Client: The target is a DUF4259 domain-containing protein from Sebaldella.

Target sequence: MGAWGVRALDSDEGLDVFDEFTDYCIENDEIKMGDLLEHFKETGFLPEKPEEIDFLYDHTVMVLAELLEEYHKNGKVIINYENDDDEDIEEEITNISFDKENVSFLIEQISDILKPKDEMHETYELWEDSDSFQEWKEHNLVLLKTLKEIKDNL

Starting minibinder: NEVEREIRKLEKRLERAREEFEELEEENEELIKEDKRARYDFKRMSSLLNIMEIAIELAKKNPDRIEVYKEKFEKFSEKFEKLFEEAKAMQ

A model of the two together, with the target as the first chain:
């Protein structure tokens, strides 16, 4: 499996999404979740139509939720990149803004990912047969709970 | 046995697809750095190869379900080939 843990961030696909998030943060002074979601739609990481949903698109949703959970808990998200001088930079992102609609989108998509036999979201079926299925499912249920708490406090 | 032979056929197809992908990625290194759409198309191809490998791993663990995983492998392979040919056409 192209994953080493049950978080989306513990996978090749999750790291690709995180790399794009990192690039976005380097290029923008403010991180508005609505603009970030539009960026991911323009670049193909999020579907514009339901029939375009696939494994990579599911990871975009899961990574964004995992980052929002981290932001909620710590007041920041840590990004890492290499600058033009080959120096490793660690930067704290503390200026992420989001609204109820943004959080509702993530809740809806993760809820759909967790539905058995959802042919559009194949991620559940791929994990269902794995040894880590119960751990993966629990991780995402906790993530949903956290997102709902975030939404209720907005 | 017959399931093991079918799995080896899928493994050989995946190995060839990875080799062709790596060669194409190397040929397009500069385009990938400069063009966001090209970059995402190559990331999608890489993800499809990873999913094809997952289908093989699941088939090995669940040989009674081999036809399910062959069908999934073929679906992802077709998506990969489409993106691959489109990327070659842009060279």
């Amino acid at each position: 499996m192209g994953a080493w843990g049950v978080r989306a961030l513990d996978s090749d696909e999750g790291l690709d999404v995180f790399d794009e998030f990192t690039d976005y943060c380097i290029e923008n002074d403010e991180i508005k979740m609505g603009d970030l979601l539009e960026h991911f739609k323009e670049t193909g990481f999020l579907p514009e139509k339901p029939e375009e949903i696939d494994f990579l698109y599911d990871h975009t949703v899961m990574v964004l939720a995992e980052l929002l959970e981290e932001y909620h808990k710590n007041g920041k998200v840590i990004i890492n990149y290499e600058n033009d001088d080959d120096e490793d930079i660690e930067e704290e992102i503390t200026n992420i803004s989001f609204d109820k609609e943004n959080v509702s989108f993530l809740i809806e998509q993760i809820s759909d990912i967790l539905k058995p036999k959802d042919e559009m979201h194949e991620t559940y079926e791929l994990w269902e047969d794995s040894d880590s299925f119960q751990e993966w499912k629990e991780h995402n249920l906790v993530l949903l709970k956290t997102l709902k708490e975030i939404k209720d406090n907005l | 046995n017959e399931v093991e032979r079918e799995i080896r056929k899928l493994e050989k197809r995946l190995e060839r697809a990875r080799e062709e992908f790596e060669e194409l990625e190397e040929e397009n290194e500069e385009l990938i750095k400069e063009d966001k759409r090209a970059r995402y198309d190559f990331k999608r191809m890489s993800s499809l190869l990873n999913i094809m490998e997952i289908a093989i791993e699941l088939a090995k663990k669940n040989p009674d379900r081999i036809e399910v995983y062959k069908e999934k492998f073929e679906k992802f392979s077709e998506k990969f080939e489409k993106l691959f040919e489109e990327a070659k056409a842009m060279q």

Consultant: Every structure and every change in binding discussed here is computed, not measured.

Client: The first step is Y40G/R44H, in the binder's second helix. What happens?

Consultant: Tyr40 rests against target Thr43 and Phe45, while Arg44 only grazes target Asp54, Leu56 and Tyr57. The pair is predicted to boost binding greatly and becomes the reference. Gly40 makes a backbone-to-backbone hydrogen bond with Thr43, and His44 hydrogen-bonds to Asp54 while lying against Leu56. Shedding bulk may let the helix settle closer, though neither swap can be credited alone.

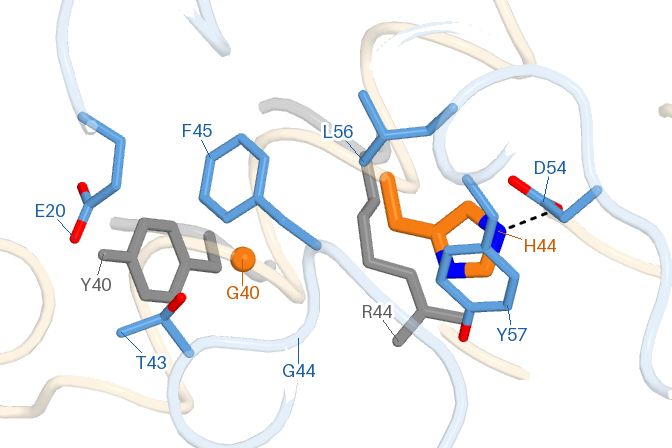
Y40G/R44H near target Thr43, Phe45, Asp54 and Leu56, with old side chains gray, new ones orange and target residues blue. Dashes in these pictures mark polar contacts in a single prediction; the description keeps to bonds found in a majority of the models.

Client: What about R37H/K43F, on the same helix?

Consultant: Arg37 hydrogen-bonds to the backbone of target Lys41 and touches Gly44. Lys43 forms a salt bridge with target Asp16 and meets Phe45. This design is far less likely to bind, by the model, so the reference stays. His37 hardly reaches target Glu42, and Phe43 contacts Asp16, Phe45 and Leu56 without the salt bridge. Binder Ser47 also loses target Glu13. Lost reach at 37 or a crowding ring at 43 could be responsible.

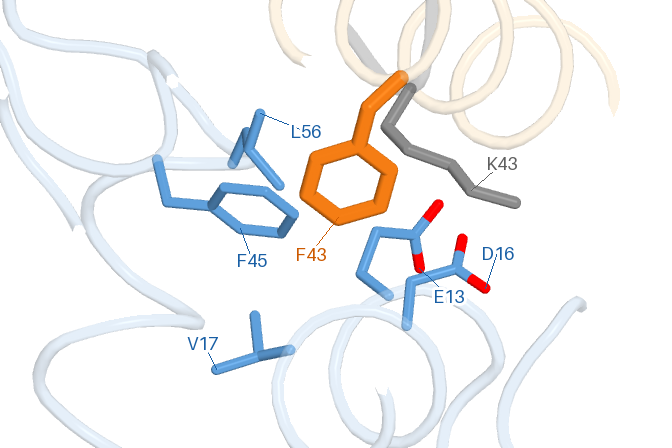
K43F with target Glu13, Asp16, Phe45 and Leu56.

Client: And S46K?

Consultant: Ser46, also in the second helix, has no lasting contact with the target. The swap is expected to enhance affinity, and it carries forward. Lys46 forms a salt bridge with target Asp16, probably because it supplies the length and positive charge that serine lacks.

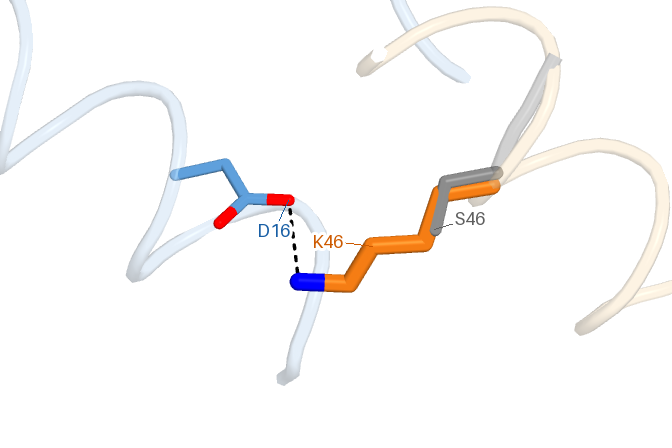
S46K beside target Asp16.

Client: How does Y69F/F76Y fare in the third helix?

Consultant: Tyr69 hydrogen-bonds to target Asp129, and Phe76 leans on target Glu122. Predicted binding is about the same, so neither swap is kept. Phe69 still touches Asp129 but loses the hydrogen bond, while Tyr76 gains one to target Glu125 and meets Leu126. Elsewhere, the binder gains polar contacts with target Asp12 and loses salt bridges to Asp131 and Glu122. The gains and losses may cancel.

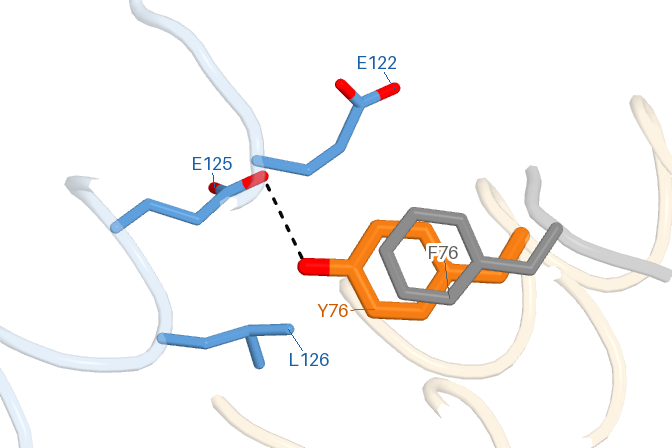
F76Y with target Glu122, Glu125 and Leu126.

Client: What does D41L do?

Consultant: Asp41 sits in the second helix without engaging the target. The model finds the variant about as likely to bind, and the reference stands. Leu41 merely brushes target Thr43, so the position seems too peripheral for a hydrophobic side chain to bury much surface.

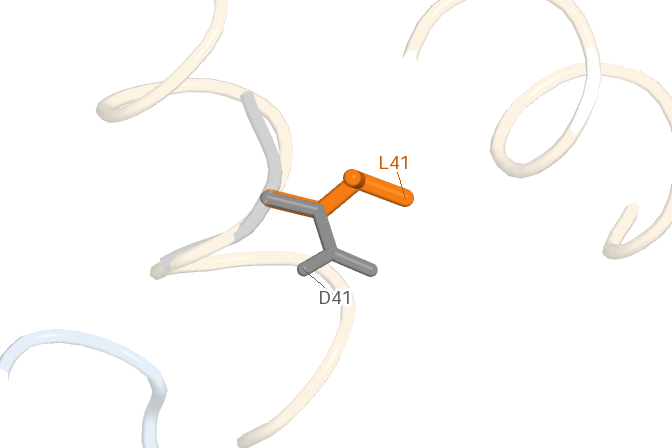
D41L, with no target residue near enough to draw.

Client: Next is G40W.

Consultant: Gly40 holds the backbone hydrogen bond to target Thr43. Expected affinity falls sharply, and glycine stays. Trp40 touches target Thr43, Gly44 and Tyr57, but the backbone bond disappears, as do the salt bridges from binder Lys36 to target Glu42 and from binder Arg39 to target Glu20. A large ring here probably props the surfaces apart, which also fits the earlier gain when tyrosine was removed.

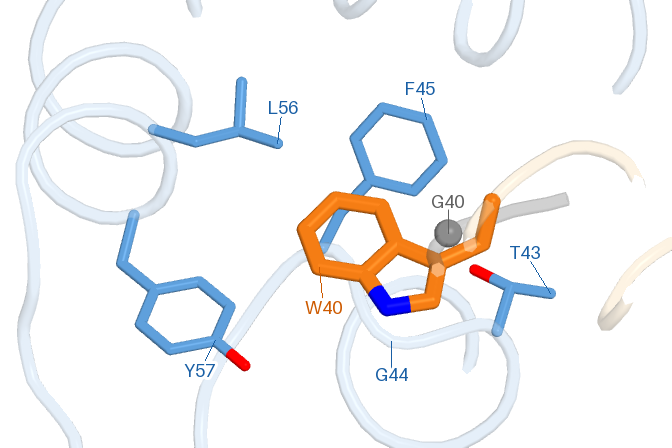
G40W with target Thr43, Gly44, Phe45 and Tyr57.

Client: And I51W/K79Y?

Consultant: Ile51, in the second helix, nestles against target Phe55 and Leu126. Lys79, in the third, pairs with target Glu122. Together the swaps are predicted to diminish binding severely, and both are dropped. Trp51 keeps those hydrophobic neighbours, reaches target His59 and hydrogen-bonds to Glu13, which binder Asn50 lets go. Tyr79 gives up the salt bridge and only skims target Asp54 and Tyr57. Crowding, lost charge or both may outweigh the new contacts.

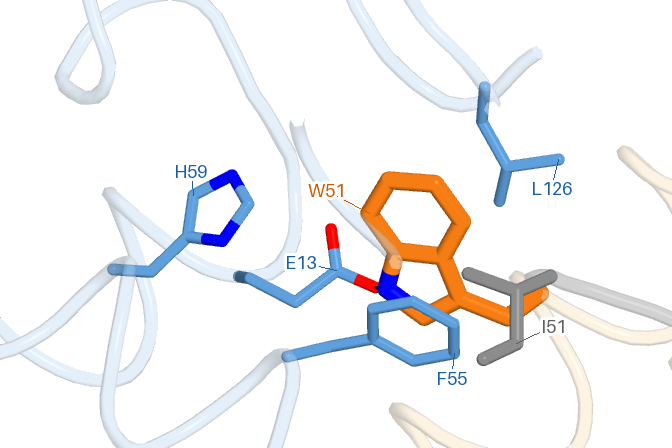
I51W among target Glu13, Phe55, His59 and Leu126.

Client: What about the charge reversal K70E?

Consultant: Lys70 lies in the third helix and makes no consistent target contact. Expected affinity is essentially unchanged, and the reference keeps lysine. Glu70 finds no partner either, suggesting that charge matters little away from the interface, even with such an acidic target.

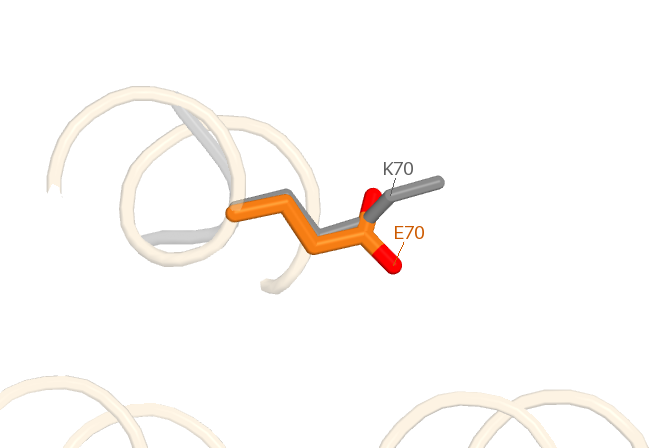
K70E, with no target residue close enough to appear.

Client: How about K43I?

Consultant: Lys43 lies against target Phe45 and makes a salt bridge with Asp16. With isoleucine, the design is more likely to bind, by the model, and becomes the reference. Ile43 contacts Asp16, Phe45 and Leu56. Binder Lys36 trades target Glu42 for Glu20 and Glu27, and Gly40 loses its backbone bond. A compact hydrophobic side chain plausibly suits the Phe45 and Leu56 patch, while Lys46 still pairs with Asp16. Phenylalanine reached the same residues, but its bulk or the accompanying R37H may have cancelled any benefit.

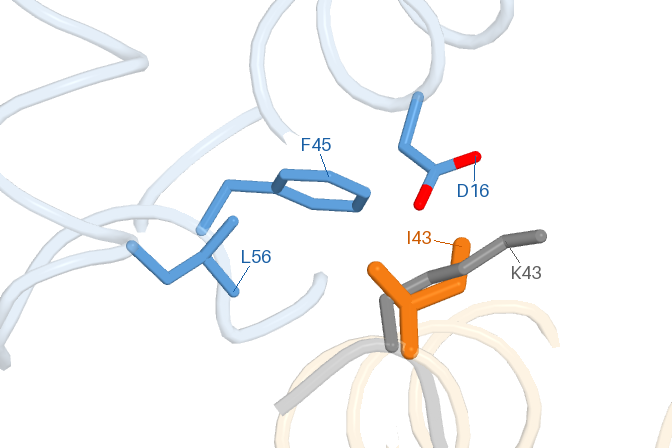
K43I against target Asp16, Phe45 and Leu56.

Client: What comes of N62P?

Consultant: Asn62, in the loop after the second helix, makes only glancing contact with target Asp129. The swap is predicted to diminish binding greatly and is discarded. Pro62 has no stable target contact, binder Glu57 loses its hydrogen bond to the backbone of target Met1, and the distant Lys36 loses target Glu20 and Thr43. Asparagine's faint contact cannot explain so large an effect. Proline may distort the turn and shift the helix.

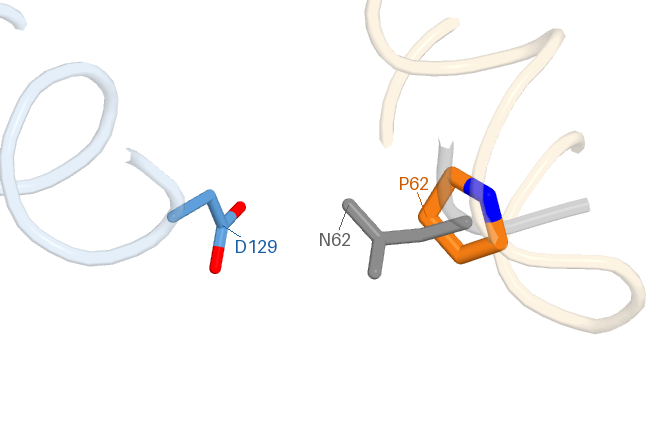
N62P near target Asp129.

Client: And S47T?

Consultant: Ser47, midway along the second helix, hydrogen-bonds to target Glu13. Threonine is expected to reduce affinity, so serine remains. Thr47 touches Glu13, Phe55 and Leu56 but loses the hydrogen bond, and binder Phe76 parts from target Leu126. In a tight spot, the extra methyl may turn the hydroxyl away from its partner.

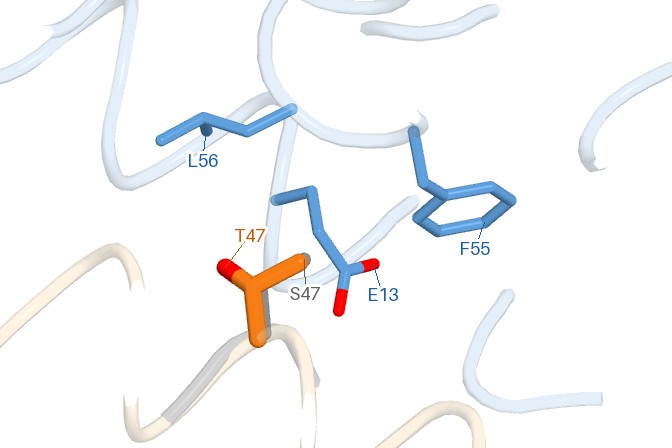
S47T with target Glu13, Phe55 and Leu56.

Client: What does R37N bring?

Consultant: In the current reference, Arg37 lies along target Thr43 and Gly44. By the model, the variant is much less likely to bind, and it is set aside. Asn37 scarcely meets target Glu42 and Thr43. Binder Lys36 returns to Glu42 at the cost of Glu20 and Glu27, and Lys79 loses the backbone of target Ile53. Arginine's length, and perhaps its charge, seems to secure this end of the helix, consistent with the predicted loss when histidine was there.

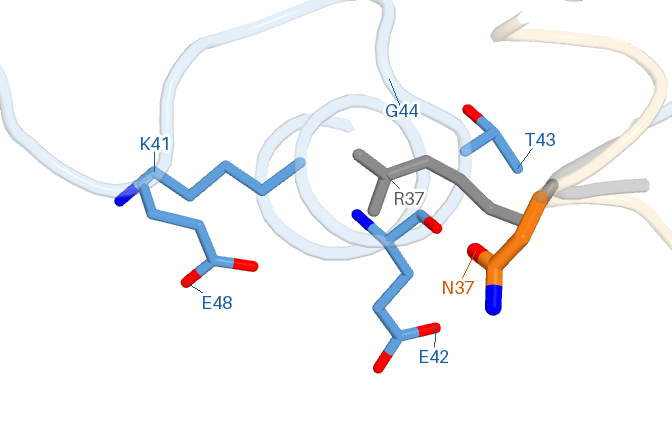
R37N near target Lys41, Glu42, Thr43 and Gly44.

Client: Then R39V?

Consultant: Arg39, in the second helix, forms salt bridges with target Glu20 and Asp23. Valine is predicted to diminish binding, so the reference holds. Val39 makes only slight contact with Glu20, which binder Lys36 loses too. A short, uncharged side chain presumably leaves this acidic patch unpaired.

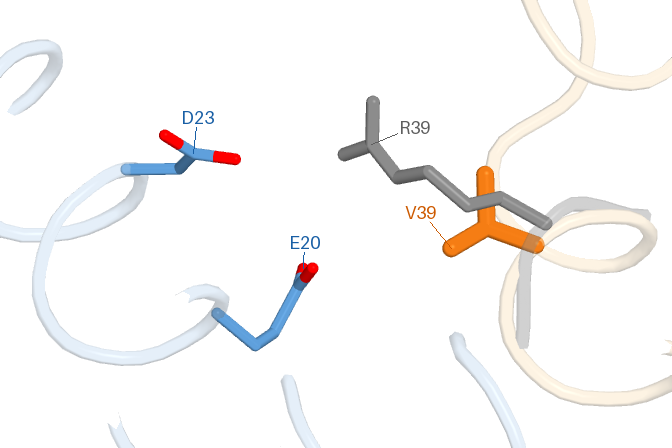
R39V beside target Glu20 and Asp23.

Client: What about Y69F alone?

Consultant: Tyr69 rests on target Asp129 and hydrogen-bonds to it. Predicted binding hardly moves, and tyrosine is retained. Phe69 keeps the ring contact without the hydrogen bond, and binder Lys61 loses its salt bridge with target Asp131. These bonds apparently add little, perhaps because water competes for them.

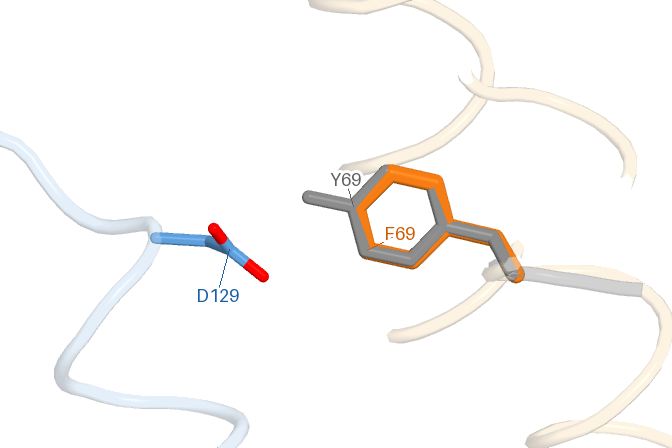
Y69F beside target Asp129.

Client: And R37H/H44N?

Consultant: Arg37 contacts target Thr43 and Gly44. His44 hydrogen-bonds to target Asp54 and sits against Leu56 and Tyr57. The pair is expected to reduce affinity greatly and is not kept. His37 and Asn44 hydrogen-bond to the backbones of target Glu42 and Gly44, respectively, but the old contacts at 44 vanish, along with binder salt bridges to Glu20, Asp23 and Glu27. Losing the ring at 44 may hurt, but replacing Arg37 alone was already predicted to be costly, so the share of H44N is unclear.

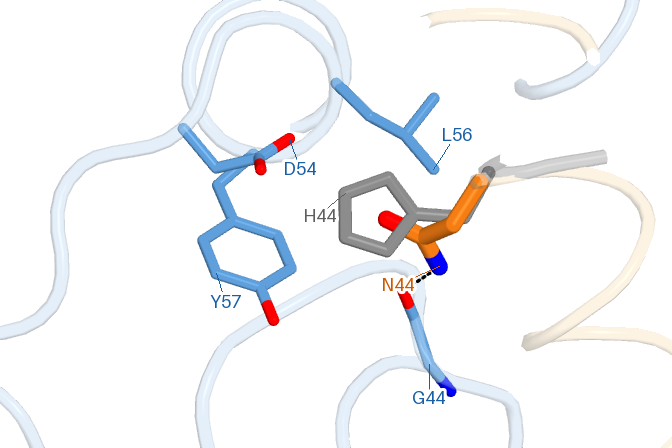
H44N with target Gly44, Asp54, Leu56 and Tyr57.

Client: Which design is best overall?

Consultant: The one carrying Y40G/K43I/R44H/S46K. It is far more likely to bind than the starting design, by the model, and its interface is predicted with confidence.

Final sequence: NEVEREIRKLEKRLERAREEFEELEEENEELIKEDKRARGDFIHMKSLLNIMEIAIELAKKNPDRIEVYKEKFEKFSEKFEKLFEEAKAMQ

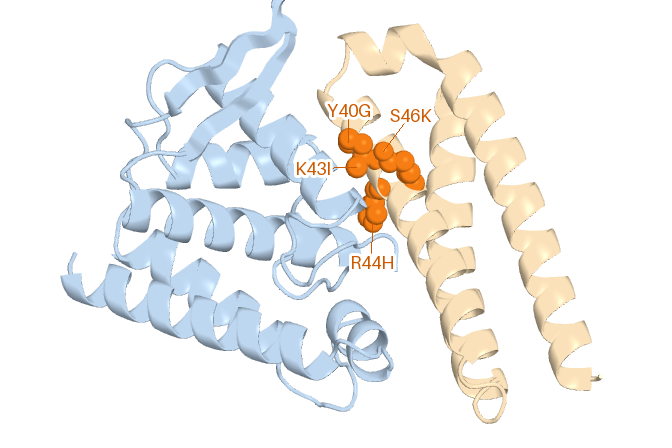
The whole final complex, with the target pale blue, the binder pale orange and side chains that differ from the start as orange spheres.

Client: So what does this target want from a binder?

Consultant: The predictions favor compact side chains along the middle of the binder's second helix, flanked by long, positive ones. That means glycine at 40, isoleucine at 43 against target Phe45 and Leu56, and serine at 47 for target Glu13. His44, facing target Asp54, Leu56 and Tyr57, and Ile51, facing Phe55 and Leu126, belong to the favored design, though neither was varied alone.

Around that core, the predictions favor Arg37 along target Thr43 and Gly44, Arg39 for Glu20 and Asp23, and Lys46 for Asp16. Binder Lys36 and the third helix's Lys72, Lys75 and Lys79 add further modelled salt bridges, while the swaps tried at 41, 69 and 70 make little difference.

The predictions argue against a bulky ring at 40, even an extra methyl at 47, short replacements for Arg37 or Arg39, and proline at 62. Large rings at 43 and 51 are suspect too, although each appeared only alongside another swap.